# A minibinder on the loops of a PrcB family protein

The binder covers a surface of loops on a protease complex subunit PrcB family protein from Mesonia. Part of this surface is rich in glycine, asparagine and acidic residues, while another part offers threonine, isoleucine and methionine.

Target sequence: MKAALGIFILAFSLISCNTMQRTHITQDSLALVGAGNLYGNGEENLEPNTTVIRQSSEWEQIKRKMDAINATTSSFKGLPVNFENEMVLAIISDIKTTGGYAIDVLGVEEKDEEIIINYTMHRPEGVASTVMTQPYYVAKLPKRDKPVRFVKQK

Starting minibinder, 92 residues: EEEIEEEDLTPEEREIRKKMREMRQKLWAIVRKEAEKRGLSEEEALKLYYKMYSKEVEKFKKEHPELADVIERTFKLFQKVQKRIIKAVEEQ

Predicted structure:
């Protein structure tokens, strides 16, 4: 009886710890770091990509690229990122032939096996500038080890 | 395929790359105006831009032989980006 009681208390502690550590990720969990356009005509050398950044070294590398031509990250919010508890989502579009494009995240859904990020590209309305731009959207979420799947909506 | 790091460039190399960016901005504005006048598609405008800039880069390398390597590397990045954009437009 004493050994069974001790095991039960330990198991209860482990269950409570796991429950306390996990919050369900929703769109409200997403904290915008920065969204806008790059104006370096591709010299930032950022390929179109959707990625999850879980390490400070990778985060510093993408910021350095984004700042290669213009001080793009000077307007970023929510810095520094704490990679013990947070991870970064980065949506980098290809270069557009005008301004006025913007990436928007429509929804964030955490499932047992993955996190789904639904996003879209807003097109310019009316007269668009004659400048080449590269849209980006950067946000942070609570850290998860499960894969993230980016789904582009029309 | 070689990546250019701004921090690894001399001031002279950074200045030449800045001039190349300014040249591209001017050429794109010219191409956009011509495309609107002639009714060119986005694909046609991008191909014209690529062709015009390629010619200017060859001239620019001859004018700055001491910087030809950084000019060529900068141009290769442009080629990679533009070919990807043109292919994406063609597949629409």
């Amino acid at each position: 009886m004493k050994a069974a009681l001790g095991i039960f208390i330990l198991a209860f502690s482990l269950i409570s710890c796991n429950t306390m550590q996990r919050t369900h990720i929703t769109q409200d969990s997403l904290a915008l770091v920065g969204a806008g356009n790059l104006y370096g005509n591709g010299e930032e050398n950022l390929e179109p990509n959707t990625t999850v950044i879980r390490q400070s070294s990778e985060w510093e590398q993408i910021k350095r690229k984004m700042d290669a031509i213009n001080a793009t990250t000077s307007s970023f919010k929510g810095l520094p990122v704490n990679f013990e508890n947070e991870m970064v989502l980065a949506i980098i579009s290809d270069i557009k032939t005008t301004g006025g494009y913007a990436i928007d995240v429509l929804g964030v859904e955490e499932k047992d096996e993955e996190i789904i990020i639904n996003y879209t590209m807003h097109r310019p309305e009316g007269v668009a500038s004659t400048v080449m731009t590269q849209p980006y959207y950067v946000a942070k979420l609570p850290k998860r080890d499960k894969p993230v799947r980016f789904v582009k909506q029309k | 395929e070689e990546e250019i790091e701004e921090e690894d460039l001399t001031p002279e190399e950074r200045e030449i790359r800045k001039k190349m960016r300014e040249m591209r901005q001017k050429l794109w504005a010219i191409v956009r105006k011509e495309a609107e006048k002639r009714g060119l598609s986005e694909e046609e405008a991008l191909k014209l831009y690529y062709k015009m800039y390629s010619k200017e880069v060859e001239k620019f390398k001859k004018e700055h032989p001491e910087l030809a390597d950084v000019i060529e590397r900068t141009f290769k990045l442009f080629q990679k980006v533009q070919k990807r954009i043109i292919k994406a437009v063609e597949e629409q």

The binder meets the target with an N-terminal loop and three helices. Each step mutates the incumbent, the best design so far, and is judged against it. Structures and outcomes alike come from computer prediction, not laboratory measurement. Residues belong to the binder unless marked as the target's.

## The first helix

Q: Step 1 changes Ala29 to Lys. Is predicted binding better, worse or tied?

A: Far better, and this becomes the incumbent. Ala29, in the first helix, has no lasting contact with the target, whereas lysine rests against target Thr130. Trp28 also gains contact with that threonine. Lysine's long hydrocarbon stem probably spans a gap that alanine's methyl cannot.

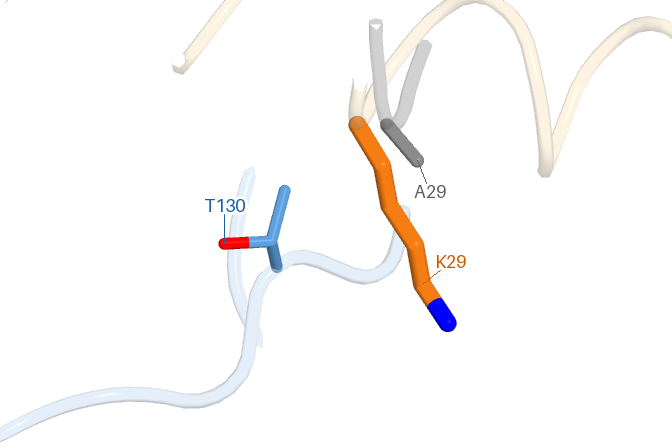
Ala29 to Lys beside target Thr130, with the old side chain gray, the new one orange and target residues blue. Dashes in these pictures mark polar contacts in a single prediction; the discussion ignores those that don't recur across predictions.

Q: Step 2 changes Arg32 to Glu. Does predicted binding improve on the incumbent's?

A: No, it declines sharply, and Arg32 stays. The arginine lies against target Thr130, but with glutamate the binder cannot be placed reliably. A shorter, negative side chain may lose that packing and suit a partly acidic site poorly.

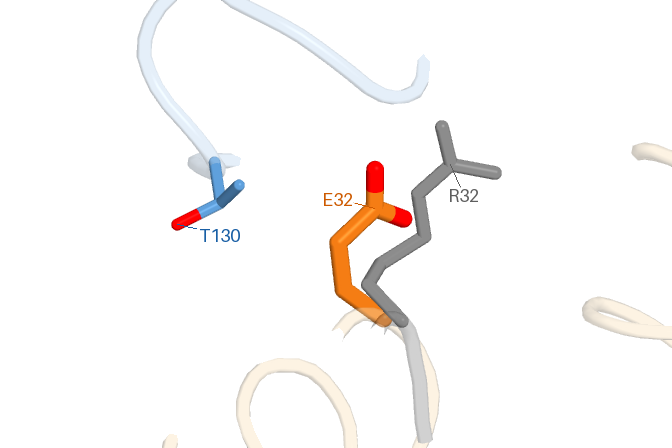
Arg32 to Glu, shown with target Thr130.

Q: Step 3 changes Arg17 to Phe and Lys29 to Met. Would this enhance binding, disrupt it or leave it alone?

A: Binding is predicted to be badly disrupted, so neither mutation is kept. In the incumbent, Arg17 forms a salt bridge with target Glu43 and Lys29 touches target Thr130. The variant has no dependable binding position. Both mutations remove a positive charge, and phenylalanine cannot form the bridge, but their effects cannot be separated.

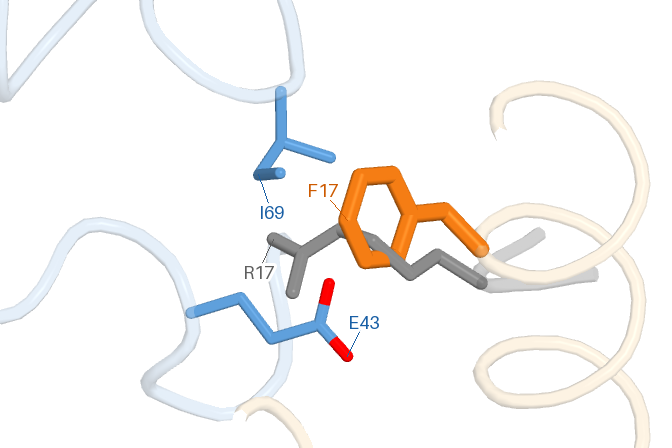
Arg17 to Phe near target Glu43 and Ile69, with the variant overlaid on the earlier design's pose.

## The N-terminal loop and the helices

Q: Step 4 changes Glu6 to Gln and Lys26 to Arg. Is this predicted to be the better binder?

A: Yes, predicted better, and both mutations carry forward. In the loop, Glu6 only grazes target Ala68 and Ile69. Glutamine, whose amide can donate a hydrogen bond, bonds to the backbone of target Ala68 and packs against that residue. Arg21 also gains contact with target Gly40. Position 26, in the first helix, makes no steady contact either way, so the loop offers the more visible explanation, though an unproven one.

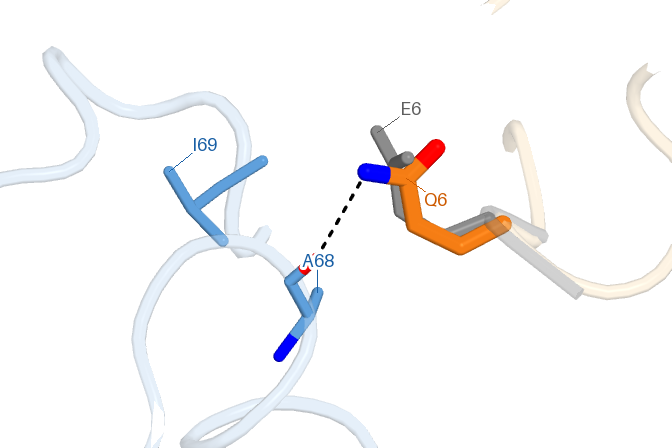
Glu6 to Gln, shown with target Ala68 and Ile69.

Q: Step 5 changes Gln6 to Ala, Arg21 to His and Leu77 to Lys. Is predicted binding up, down or flat?

A: Far down, and the incumbent stands. There, Gln6 bonds to target Ala68, while Arg21 in the first helix pairs with target Glu43 and touches target Gly40 and Ile69. Leu77, in the third helix, leans on target Glu43 and Asn45. The variant's placement is uncertain. Histidine, shorter and mostly neutral, probably replaces arginine poorly, but any of the three mutations could contribute.

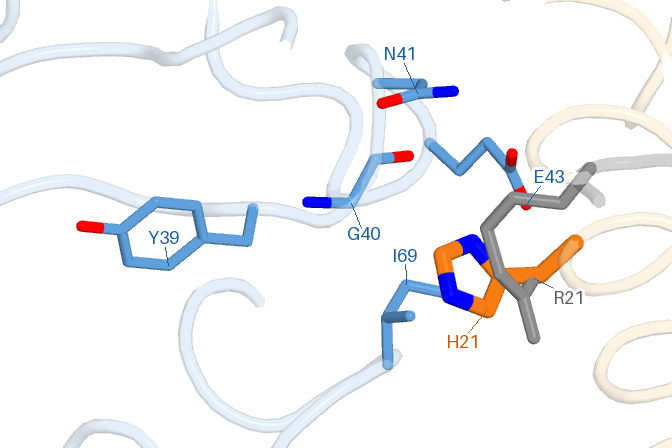
Arg21 to His among target Tyr39, Gly40, Asn41, Glu43 and Ile69.

## The second and third helices

Q: Step 6 changes Leu46 to Asn. Which way does predicted binding move?

A: Steeply downward, so Leu46 stays. This second-helix leucine only brushes target Thr97 and Met132, yet asparagine leaves no trustworthy model of the complex. Such light contacts do not explain so large a loss. Leucine may provide nonpolar support within the binder.

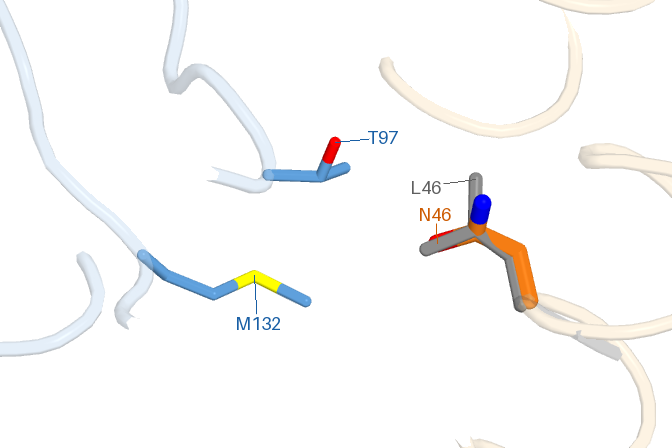
Leu46 to Asn near target Thr97 and Met132, with the variant overlaid on the earlier design's pose.

Q: Step 7 changes Gln82 to Phe. Does the prediction come out better, worse or tied?

A: About tied, and the incumbent remains. Gln82, in the third helix, skims target Met132. An aromatic ring can pack well against methionine, but this one finds no steady partner on the target. Lys80 also loses a hydrogen bond to target Asn45, with little apparent cost.

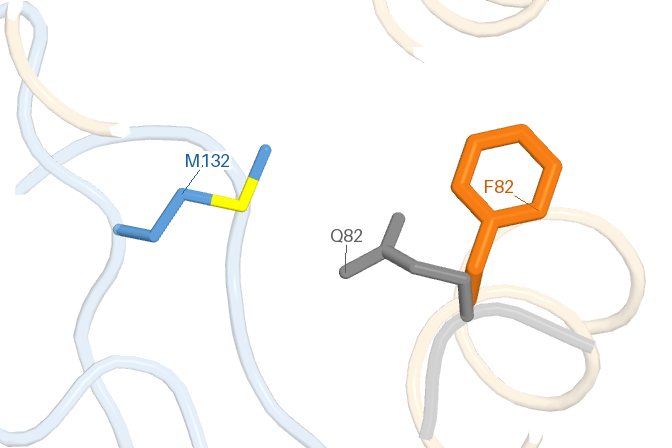
Gln82 to Phe, shown with target Met132.

Q: Step 8 changes Gln6 to Pro, Val31 to Ala and Ile85 to Val. Does predicted binding improve?

A: Yes, it improves, and all three mutations are kept. Proline gives up the hydrogen bond to target Ala68 but still packs there, so that bond appears dispensable. Val85 preserves the nonpolar contact with target Ile95, and position 31, in the first helix, has no steady contact before or after.

Elsewhere, Arg32 gains a hydrogen bond to target Thr130 and Leu46 settles against target Thr97. Lys80 loses its bond to target Asn45, and Arg84 leaves target Pro48. The gain may reflect a small shift in fit, which cannot be assigned to one mutation.

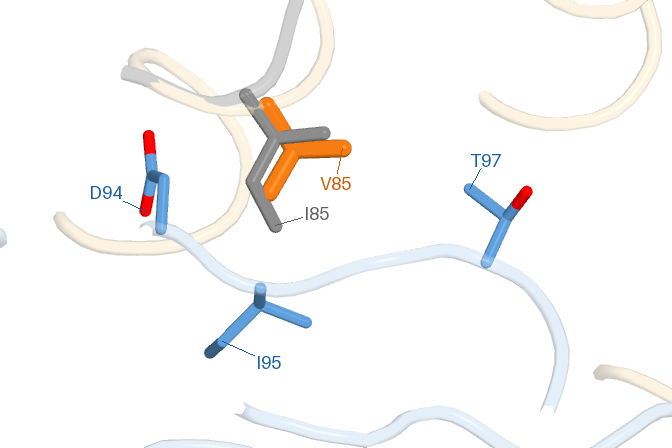
Ile85 to Val beside target Asp94, Ile95 and Thr97.

## Around target Ile95 and Thr97

Q: Step 9 changes Trp28 to Tyr, Val81 to Gln and Arg84 to Lys. Would binding be disrupted, enhanced or undisturbed?

A: Severely disrupted, by prediction, and the mutations are dropped. Trp28 bonds to the backbone of target Thr97 and packs against target Thr97, Thr130 and Met132. In the third helix, Val81 meets target Ile95, and Arg84 forms salt bridges with target Glu47 and Asp94. No reliable arrangement emerges for the variant. The smaller ring, the polar amide facing isoleucine or lysine's shorter reach could each be responsible.

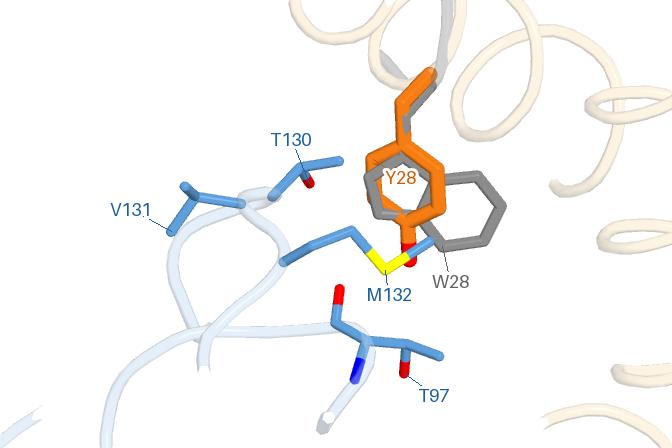
Trp28 to Tyr near target Thr97, Thr130, Val131 and Met132, with the variant overlaid on the earlier design's pose.

Q: Step 10 changes Thr74 to Ser and Val85 to Ala, both in the third helix. Is this predicted to bind better?

A: No, predicted worse, so neither is kept. Ser74 grazes target Glu43, where threonine has no steady contact, but Ala85 loses valine's hold on target Ile95. Arg84 trades its salt bridge with target Asp94 for packing against target Pro48, and Lys80 regains its bond to target Asn45. Isoleucine and valine both reach the target from position 85, so alanine may be too small, though it is not tested alone.

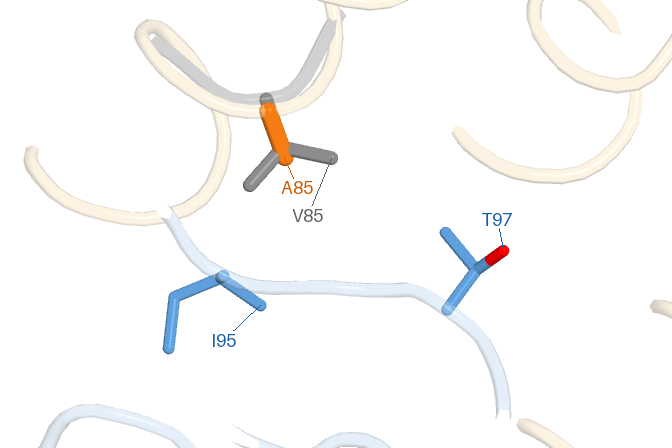
Val85 to Ala, shown with target Ile95 and Thr97.

Q: Step 11 changes Trp28 to Val. Does modelled binding go up, go down or stay flat?

A: Down by a wide margin, so Trp28 stays. With valine, the binder has no clear seat on the target. Valine's side chain can neither donate a hydrogen bond to the backbone of target Thr97 nor match the indole's spread across target Thr130 and Met132. Both features may matter, which also fits the tyrosine variant in step 9.

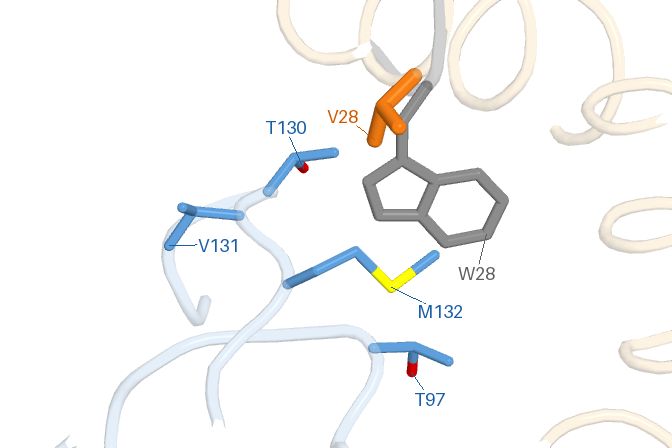
Trp28 to Val near target Thr97, Thr130, Val131 and Met132, with the variant overlaid on the earlier design's pose.

## Around target Glu43 and Asn45

Q: Step 12 changes Arg21 to Asn and Glu42 to Asn. In which direction does predicted binding move?

A: Downward, and the incumbent holds. Asn21 still touches target Gly40 and Ile69 and bonds to the backbone of target Tyr39, but the salt bridge to target Glu43 is gone. In the second helix, Asn42 keeps glutamate's hydrogen bond to target Thr97.

Glu7 gains a salt bridge with target Arg64, and Arg17 and Arg24 bond to the target backbone at Glu43 and Gly40, respectively. Arg32 loses its bond to target Thr130. The new contacts apparently do not repay the losses.

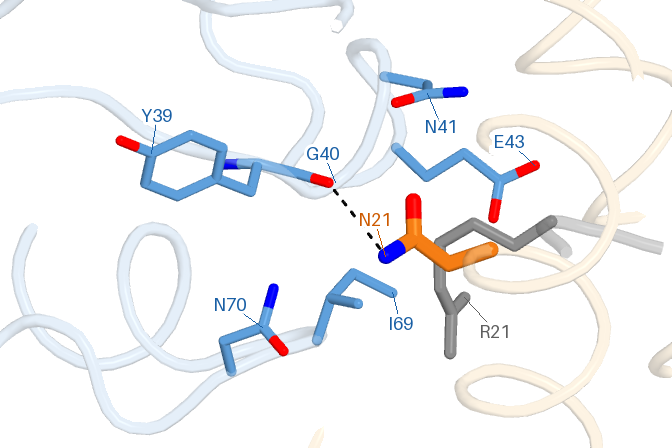
Arg21 to Asn among target Tyr39, Gly40, Asn41, Glu43, Ile69 and Asn70.

Q: Step 13 changes Met23 to Glu, Leu77 to Asn and Gln82 to Asn. Is expected binding better, worse or tied?

A: Better, and all three join the incumbent. Position 23, in the first helix, has no steady target contact in either form. Leu77 packs against target Glu43, whereas Asn77 only brushes target Gly42, Glu43 and Asn45. Position 82 loses its faint touch on target Met132, and Glu3 loses a hydrogen bond to target Asn45. These contacts do not explain the gain.

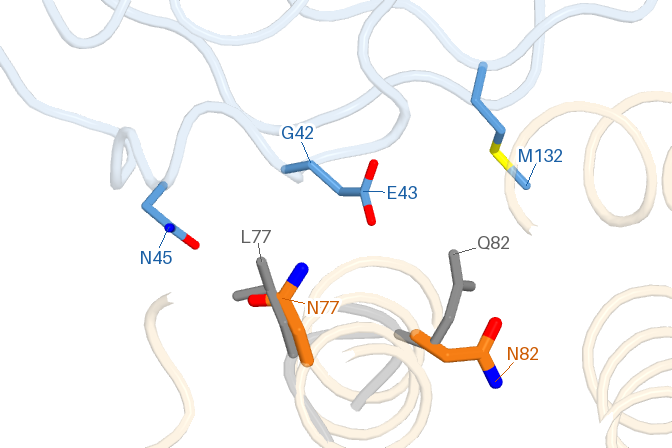
Leu77 to Asn and Gln82 to Asn, shown with target Gly42, Glu43, Asn45 and Met132.

Q: Step 14 changes Ile4 to Thr. Is binding predicted to improve over the incumbent?

A: No, it is about on a par, and Ile4 stays. This loop residue lightly touches target Asn45, while the smaller threonine has no steady contact. Glu3's packing against target Asn45 and Arg17's salt bridge with target Glu43 also disappear, suggesting some tolerance in these contacts.

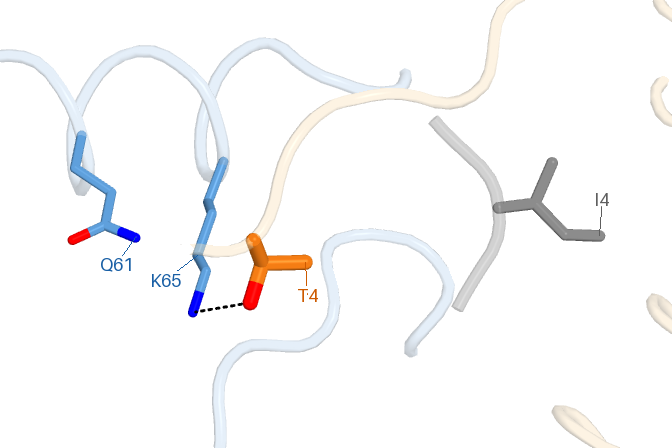
Ile4 to Thr near target Gln61 and Lys65, with the old binder overlaid on the new pose.

## Around target Met132

Q: Step 15 changes Lys29 to Arg, Leu46 to Ser and Tyr49 to Leu. Would this enhance, disrupt or preserve binding?

A: It strongly disrupts predicted binding, and none of the mutations is kept. Arg29 maintains the contact with target Thr130. In the second helix, however, Ser46 loses leucine's contact with target Thr97, and Leu49 scarcely reaches target Met132, where tyrosine packs. Val85 also parts from target Ile95. Thinner packing is a plausible cause, in keeping with the polar replacement of Leu46 in step 6.

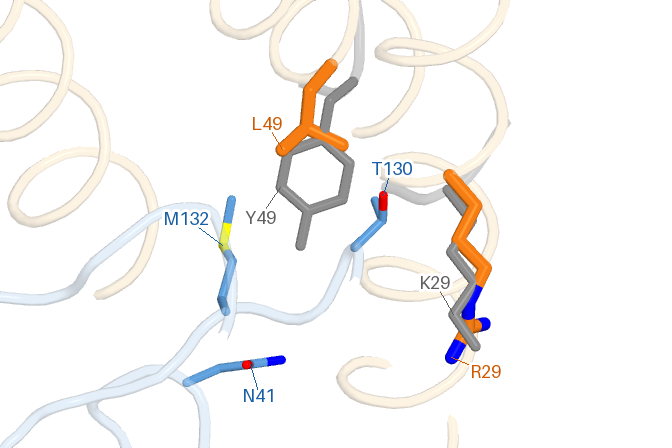
Lys29 to Arg and Tyr49 to Leu, shown with target Asn41, Thr130 and Met132.

Q: Step 16 changes Arg17 to Met, Glu42 to Lys and Tyr49 to Arg. Is this predicted to be the better binder?

A: No, predicted far worse, and the incumbent is unchanged. In it, Arg17 pairs with target Glu43, Glu42 bonds to target Thr97 and Tyr49 rests on target Met132. The variant cannot be positioned with confidence. Removing one charge, reversing another and placing a third against methionine could all contribute.

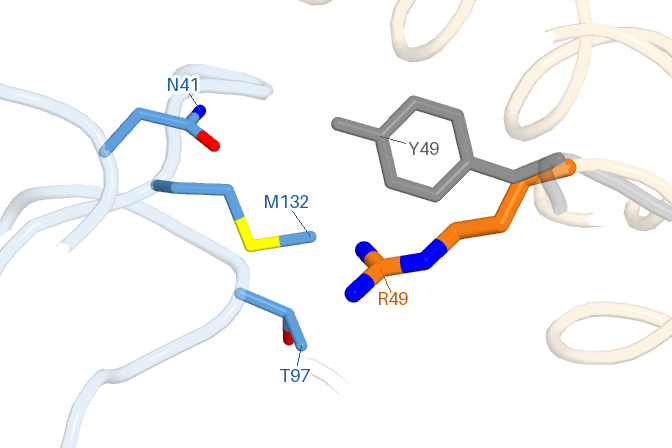
Tyr49 to Arg near target Asn41, Thr97 and Met132, with the variant overlaid on the earlier design's pose.

## The whole interface

The best design comes from step 13 and is predicted to bind far better than the start, with a confidently modelled interface. Its net mutations are Glu6 to Pro, Met23 to Glu, Lys26 to Arg, Ala29 to Lys, Val31 to Ala, Leu77 to Asn, Gln82 to Asn and Ile85 to Val.

Final sequence: EEEIEPEDLTPEEREIRKKMREERQRLWKIARKEAEKRGLSEEEALKLYYKMYSKEVEKFKKEHPELADVIERTFKNFQKVNKRVIKAVEEQ

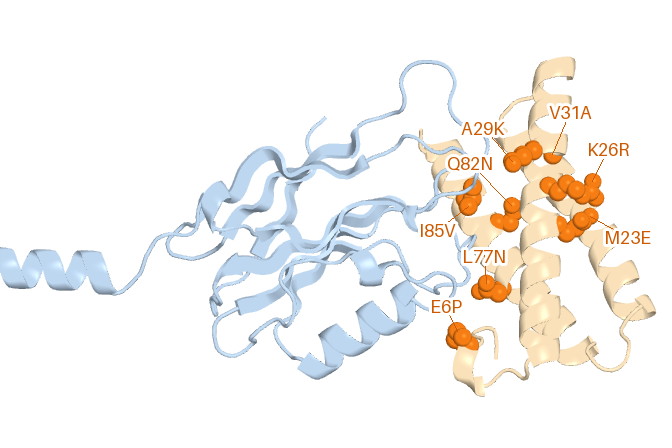
The final complex, with the target pale blue, the binder pale orange and side chains that differ from the start as orange spheres.

The predictions favor tryptophan at position 28, spanning target Thr97, Thr130 and Met132. They also favor long, positive side chains at 29 and 32 beside target Thr130, and leucine at 46 against target Thr97. Single mutations support each of these choices.

Contacts and combined mutations suggest the rest. Arginines at 17, 21 and 24 complement target Glu43, while Lys80 and Arg84 pair with target Glu47. Position 42 supplies a hydrogen bond to target Thr97, an aromatic ring at 49 covers target Met132, and valine or isoleucine at 85 reaches target Ile95. At position 6, either glutamine or proline can pack against target Ala68.

The predictions disfavor shrinking Trp28, making position 32 acidic or making position 46 polar. Less directly, they argue against alanine at 85 and against stripping positive charge from the face that meets target Glu43.